Scientist: The binder covers a face of a dirigent-like protein from Solirubrobacter, where strands bearing both hydrophobic and polar side chains are bordered by loops, some rich in proline.

The target is: MLNHTLRTVAAAAALALIPAASASAAGKTETLRFFSKTDQITHTHADGTVVTDLSTPPVAGDRLDIYASDFAGDHKRHAKKATASEHVVCLFTAASPEPDCTSHVALGGSLLVFHGDPAVVIGGAGKYLGATGRVVSNKTVGDSNDSDVVAKITLRASKSVR

The starting minibinder is: MKKKKILILYIYLMFFRIKFKIPIEELVKNKKPVFAMYNPDTGKYTLILYYDPDSGKVKKYVFNDDGDLDESDLDGFLSTEIVEED

Colleague: Every structure and outcome here is a computed prediction, with no measurement behind it. Each variant is compared with the template, the best design so far.

Scientist: Tyr12, in the binder's first strand, only grazes the target's Thr140. What does Tyr12Lys do?

Colleague: The modelled interaction gets stronger, so this becomes the template. Lysine lightly touches the target's Asn138, Thr140 and Ser147, and binder Phe20 gains contact with target Leu64. A flexible side chain with a charged tip probably suits that polar patch better than a ring.

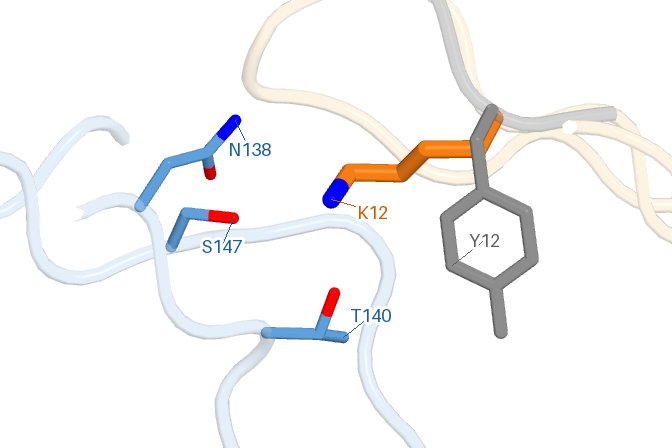
Tyr12Lys beside the target's Asn138, Thr140 and Ser147, with the old side chain gray, the new one orange and target residues blue. These views use one predicted model apiece and draw its polar contacts as dashes; some don't hold up in repeat predictions, and the text doesn't count them.

Scientist: And Tyr38Trp, in the third strand, where tyrosine brushes the target's Ala60 and Ala94?

Colleague: It ranks about the same and is not kept. Tryptophan brushes the same alanines, so the larger ring seems to find little more to hold.

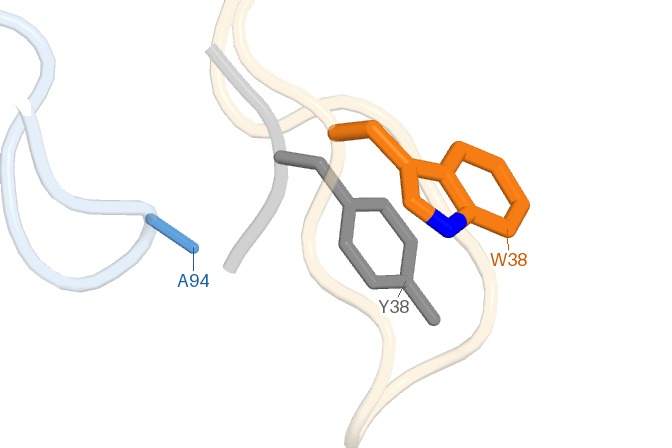
Tyr38Trp near the target's Ala94.

Scientist: Take Phe15Ser with Phe20Trp. The binder's loop residue Phe15 lies against the target's Glu86, Ala119, Val135 and Val149. Phe20, in the second strand, rests on target Leu54, Thr56, Pro57, Pro58 and Leu64.

Colleague: The pair is level with the template, which stays. Ser15 loses the packing but retains a backbone hydrogen bond to target Ser147. Trp20 keeps its neighbors and adds a hydrogen bond to the Thr56 backbone. A loss and a gain may cancel, though the two cannot be separated here.

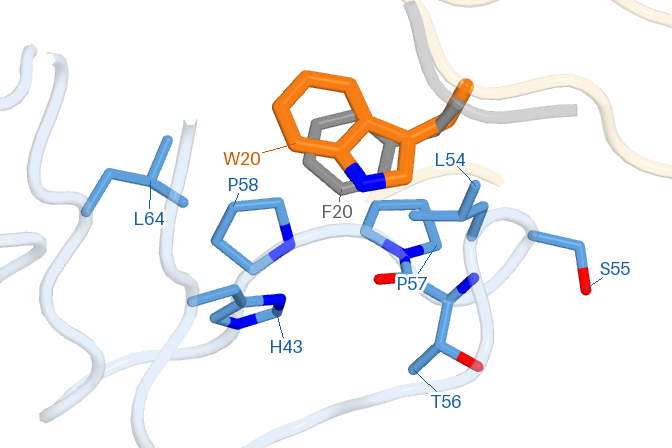
Phe20Trp among the target's Leu54, Thr56, Pro57, Pro58 and Leu64.

Scientist: What if Phe20Thr alone replaces that ring on the Leu54 to Pro58 loop?

Colleague: That is expected to be a much weaker binder, and is dropped. Threonine reaches only the target's Ser55 and Pro57. Binder Lys21 loses its backbone hydrogen bond to Leu54, and binder Ile18 leaves target Ile66. A broad ring apparently helps seat this strand against the loop.

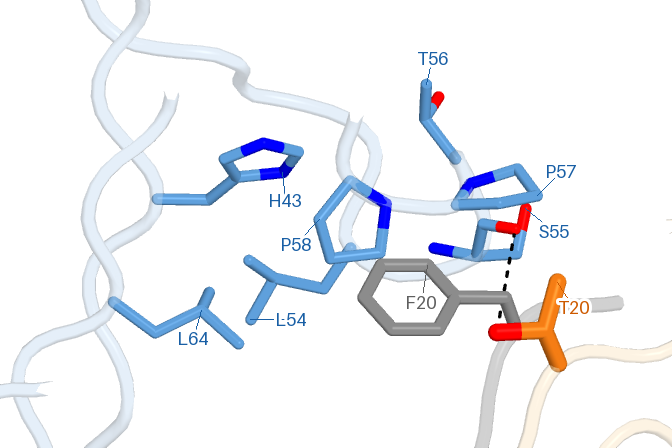
Phe20Thr by the target's loop from Leu54 to Pro58.

Scientist: Ile11, in the binder's first strand, makes slight contact with the target's Pro58. How does Ile11Tyr fare?

Colleague: It ranks far lower and is discarded. Tyrosine does pack against target Pro58, Phe92 and Pro99, and hydrogen-bonds to the Pro97 backbone. But binder Phe35 loses Pro58 and Phe92, and binder Met37 loses Phe92. The ring seems to gain its contacts by crowding out its neighbors.

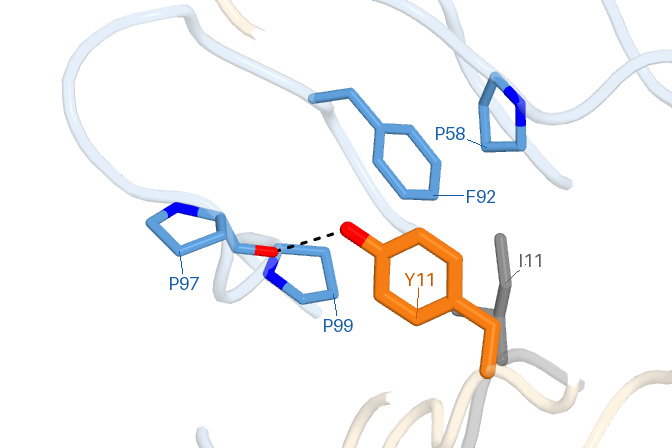
Ile11Tyr with the target's Pro58, Phe92, Pro97 and Pro99.

Scientist: Consider Met14Trp with Arg17Ile. The binder's loop residue Met14 nestles against the target's Val88, Cys101, Thr102, Ser103, Phe114 and His115. Arg17, in the second strand, forms a salt bridge with target Asp143 and hydrogen-bonds to that loop's backbone.

Colleague: The pair is far inferior by the score and is set aside. No reliable binding arrangement emerges. Tryptophan may be too bulky and isoleucine cannot form a salt bridge, but either mutation could be responsible.

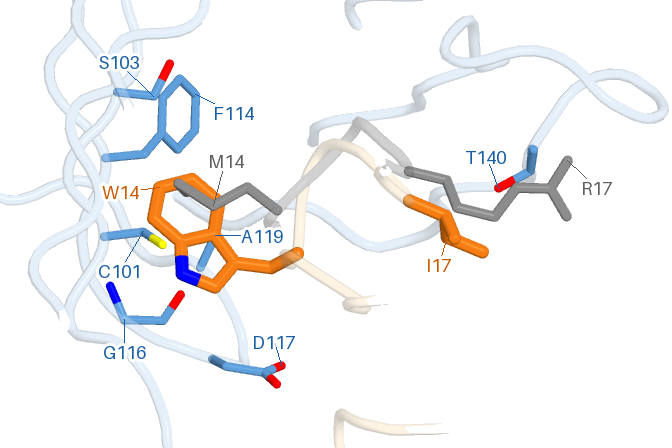
Met14Trp and Arg17Ile, with target residues including Cys101, Phe114 and Thr140.

Scientist: How about Met14Ala, at that site between Val88 and Phe114, with Phe77Tyr? Phe77 is in a binder loop lying on the target's Pro97, Glu98 and Pro99.

Colleague: Together they are predicted to destabilize the complex greatly, so the template stands. The binder's placement is again uncertain. Alanine would leave methionine's space largely empty, although the added hydroxyl at 77 might also matter.

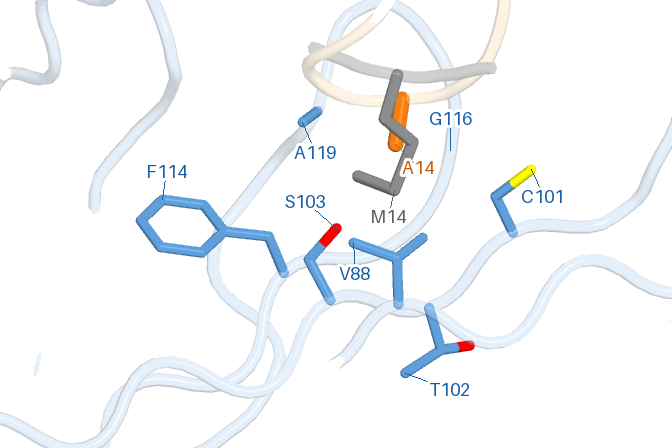
Met14Ala facing the target's Val88, Cys101, Ser103 and Phe114.

Scientist: Ile22, in the binder's second strand, leans on the target's Pro57. What comes of Ile22Met?

Colleague: The ranking hardly moves, and isoleucine stays. Methionine leans on the same proline, suggesting that either hydrophobic shape serves.

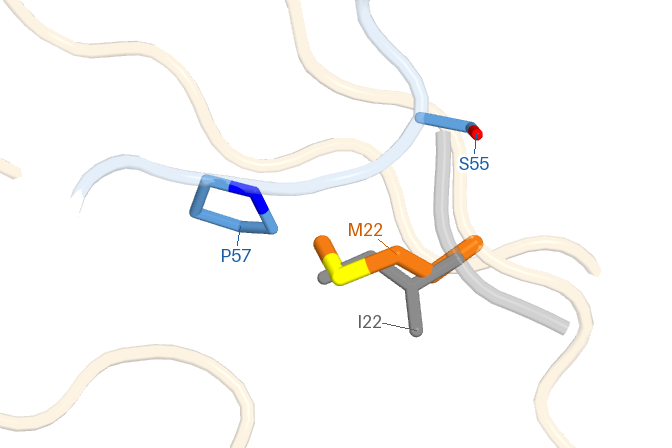
Ile22Met near the target's Ser55 and Pro57.

Scientist: Suppose Met14Ile is paired with Phe77Lys, changing the residue beside target Phe114 and the ring on the Pro97 to Pro99 stretch.

Colleague: The modelled interaction gets much weaker, with no dependable placement, and neither is kept. Branched isoleucine may fit poorly where methionine extends, and lysine offers the prolines no flat face. The pairing leaves the cause open.

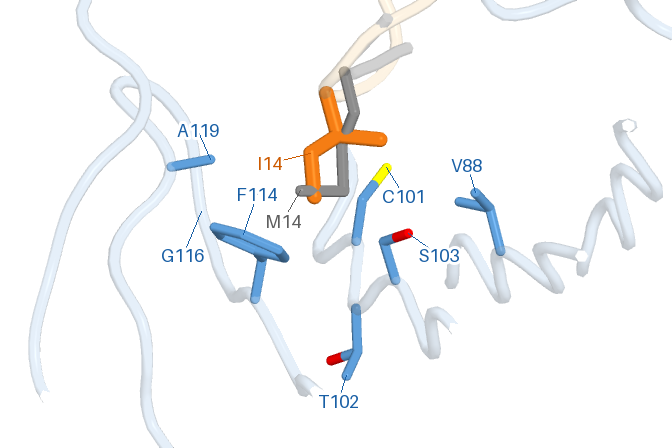
Met14Ile facing the target's Val88, Cys101, Ser103 and Phe114.

Scientist: And Phe20Met, for the ring resting on the target's Leu54, Pro57 and Pro58?

Colleague: This variant ranks far lower and is not adopted. The binder docks differently, with Met20 against target Gly109, Ser110 and Ala125. Since tryptophan was tolerated in its pair while threonine and methionine were not, the original site probably needs an aromatic ring, beyond mere hydrophobicity.

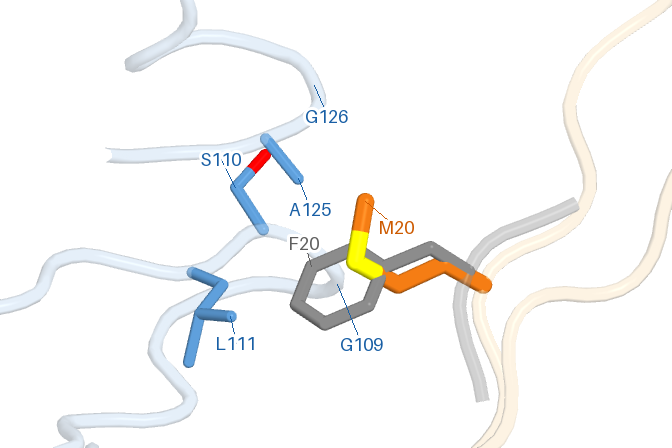
Phe20Met near the target's Gly109, Ser110 and Ala125, with the old binder laid onto the new pose.

Scientist: What about Phe16His with Thr46Val? Phe16, in the binder's second strand, contacts the target's Ser36, Thr38, Ile66, Ala68, Glu86 and Val88. Thr46, in the fourth, skims target Ala94 and Pro97.

Colleague: This is expected to be a stronger binder, and both mutations enter the template. His16 hydrogen-bonds to Ser36, Thr38 and Glu86 while still touching Ile66, and Val46 packs against Pro97. Binder Lys12 also gains hydrogen bonds to target Thr140 and Ser147. Histidine plausibly satisfies polar groups that phenylalanine only covered, and valine suits a proline surface, but neither can be credited alone.

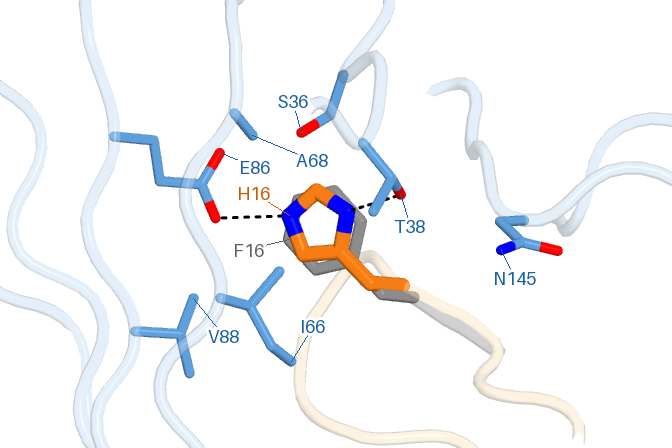
Phe16His among the target's Ser36, Thr38, Ile66 and Glu86.

Scientist: Met14 now touches the target's Val88, Cys101, Ser103, Phe114, His115 and Gly116. What happens with Met14Lys by itself?

Colleague: It is predicted to destabilize the complex severely, leaving no trustworthy pose, so methionine stays. Lysine is similarly long and unbranched, but would put a charge in a largely hydrophobic site. Taken with the earlier pairs, this suggests a position selective for both shape and chemistry.

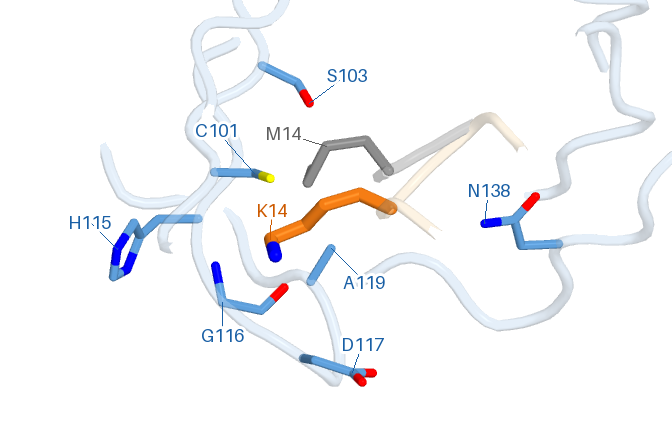
Met14Lys near the target's Cys101, Ser103, His115 and Gly116.

Scientist: Glu26 sits in the binder's helix without lasting target contact. Does Glu26Lys matter?

Colleague: The variant is about equal by the score and is not carried forward. Lysine finds no steady partner either, which probably explains why reversing the charge does so little.

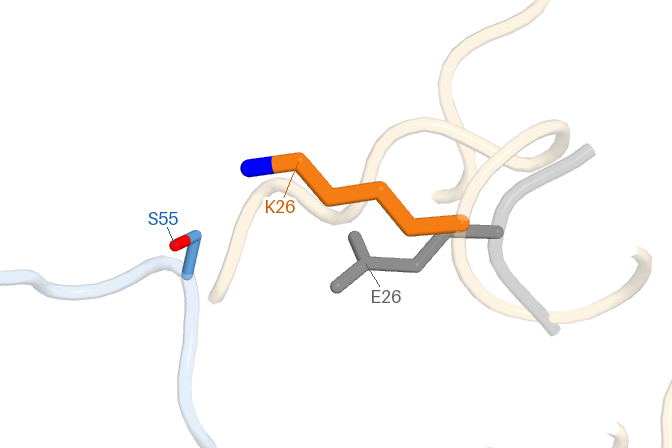
Glu26Lys with the target's Ser55.

Scientist: Take Tyr10Arg with Phe35Asp. Tyr10, in the binder's first strand, grazes the target's Asp143, and Phe35, in the third, sits against target Pro58 and Phe92.

Colleague: The modelled interaction gets far weaker, and the template is unchanged. Arg10 forms a salt bridge with Asp143, but Asp35 holds no steady contact, and binder Lys12 loses its hydrogen bonds to target Asn138 and Thr140. The lost aromatic packing may outweigh the salt bridge, though neither mutation is isolated.

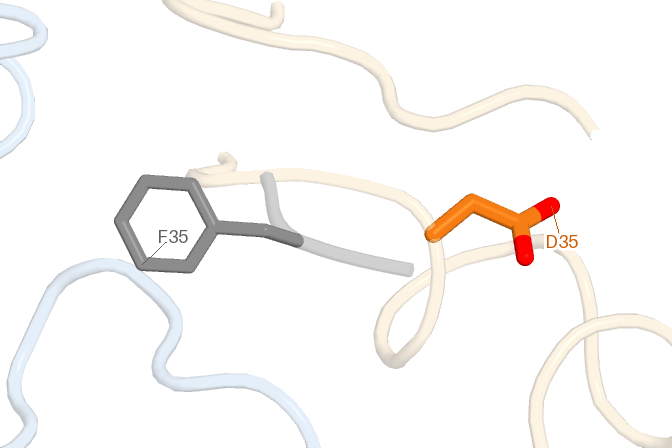
Phe35Asp with the old binder laid onto the new pose and no target residue close enough to draw.

Scientist: Met37, also in the third strand, lies against the target's Val59, Ala60 and Phe92. What does Met37Ile give?

Colleague: It ranks higher and becomes the template. Isoleucine touches those residues only lightly, along with target Thr93, Ala94, Ser96 and Pro97. Binder Leu74 gains target Glu98, while binder Phe77 loses Pro97. These contacts do not clearly explain the gain, though isoleucine's preference for strands may help.

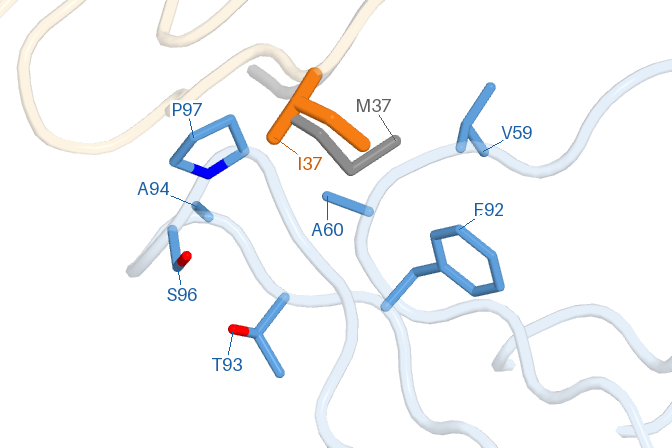
Met37Ile beside the target's Val59, Ala60, Phe92 and Pro97.

Scientist: Which design comes out best overall?

Colleague: The one carrying Tyr12Lys, Phe16His, Met37Ile and Thr46Val. It ranks far above the start, and its interface is predicted with confidence.

Its sequence is: MKKKKILILYIKLMFHRIKFKIPIEELVKNKKPVFAIYNPDTGKYVLILYYDPDSGKVKKYVFNDDGDLDESDLDGFLSTEIVEED

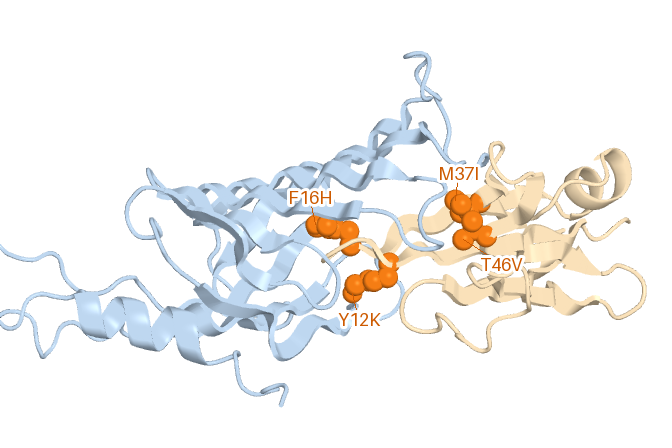
The final complex, with the target pale blue, the binder pale orange and the side chains that differ from the start as orange spheres.

Scientist: So what does this target want from a binder?

Colleague: The predictions favor methionine at binder position 14, against the target's Val88, Cys101 and Phe114, and an aromatic ring at 20, on the Leu54 to Pro58 loop. Around target Phe92 and the nearby prolines, they favor hydrophobic packing, supplied by the binder's Leu13, Phe35, Ile37, Val46 and Phe77.

The polar patches appear to prefer hydrogen-bonding partners: binder Lys12 for Asn138, Thr140 and Ser147, and binder His16 for Ser36, Thr38 and Glu86. The binder's Arg17 and Lys19 pair with target Asp143, although their separate importance is untested.

The predictions argue against a charge at 14, a nonaromatic residue at 20, a bulky ring at 11 and, less certainly, an acid at 35. A new contact seems of little use when it displaces the packing around it.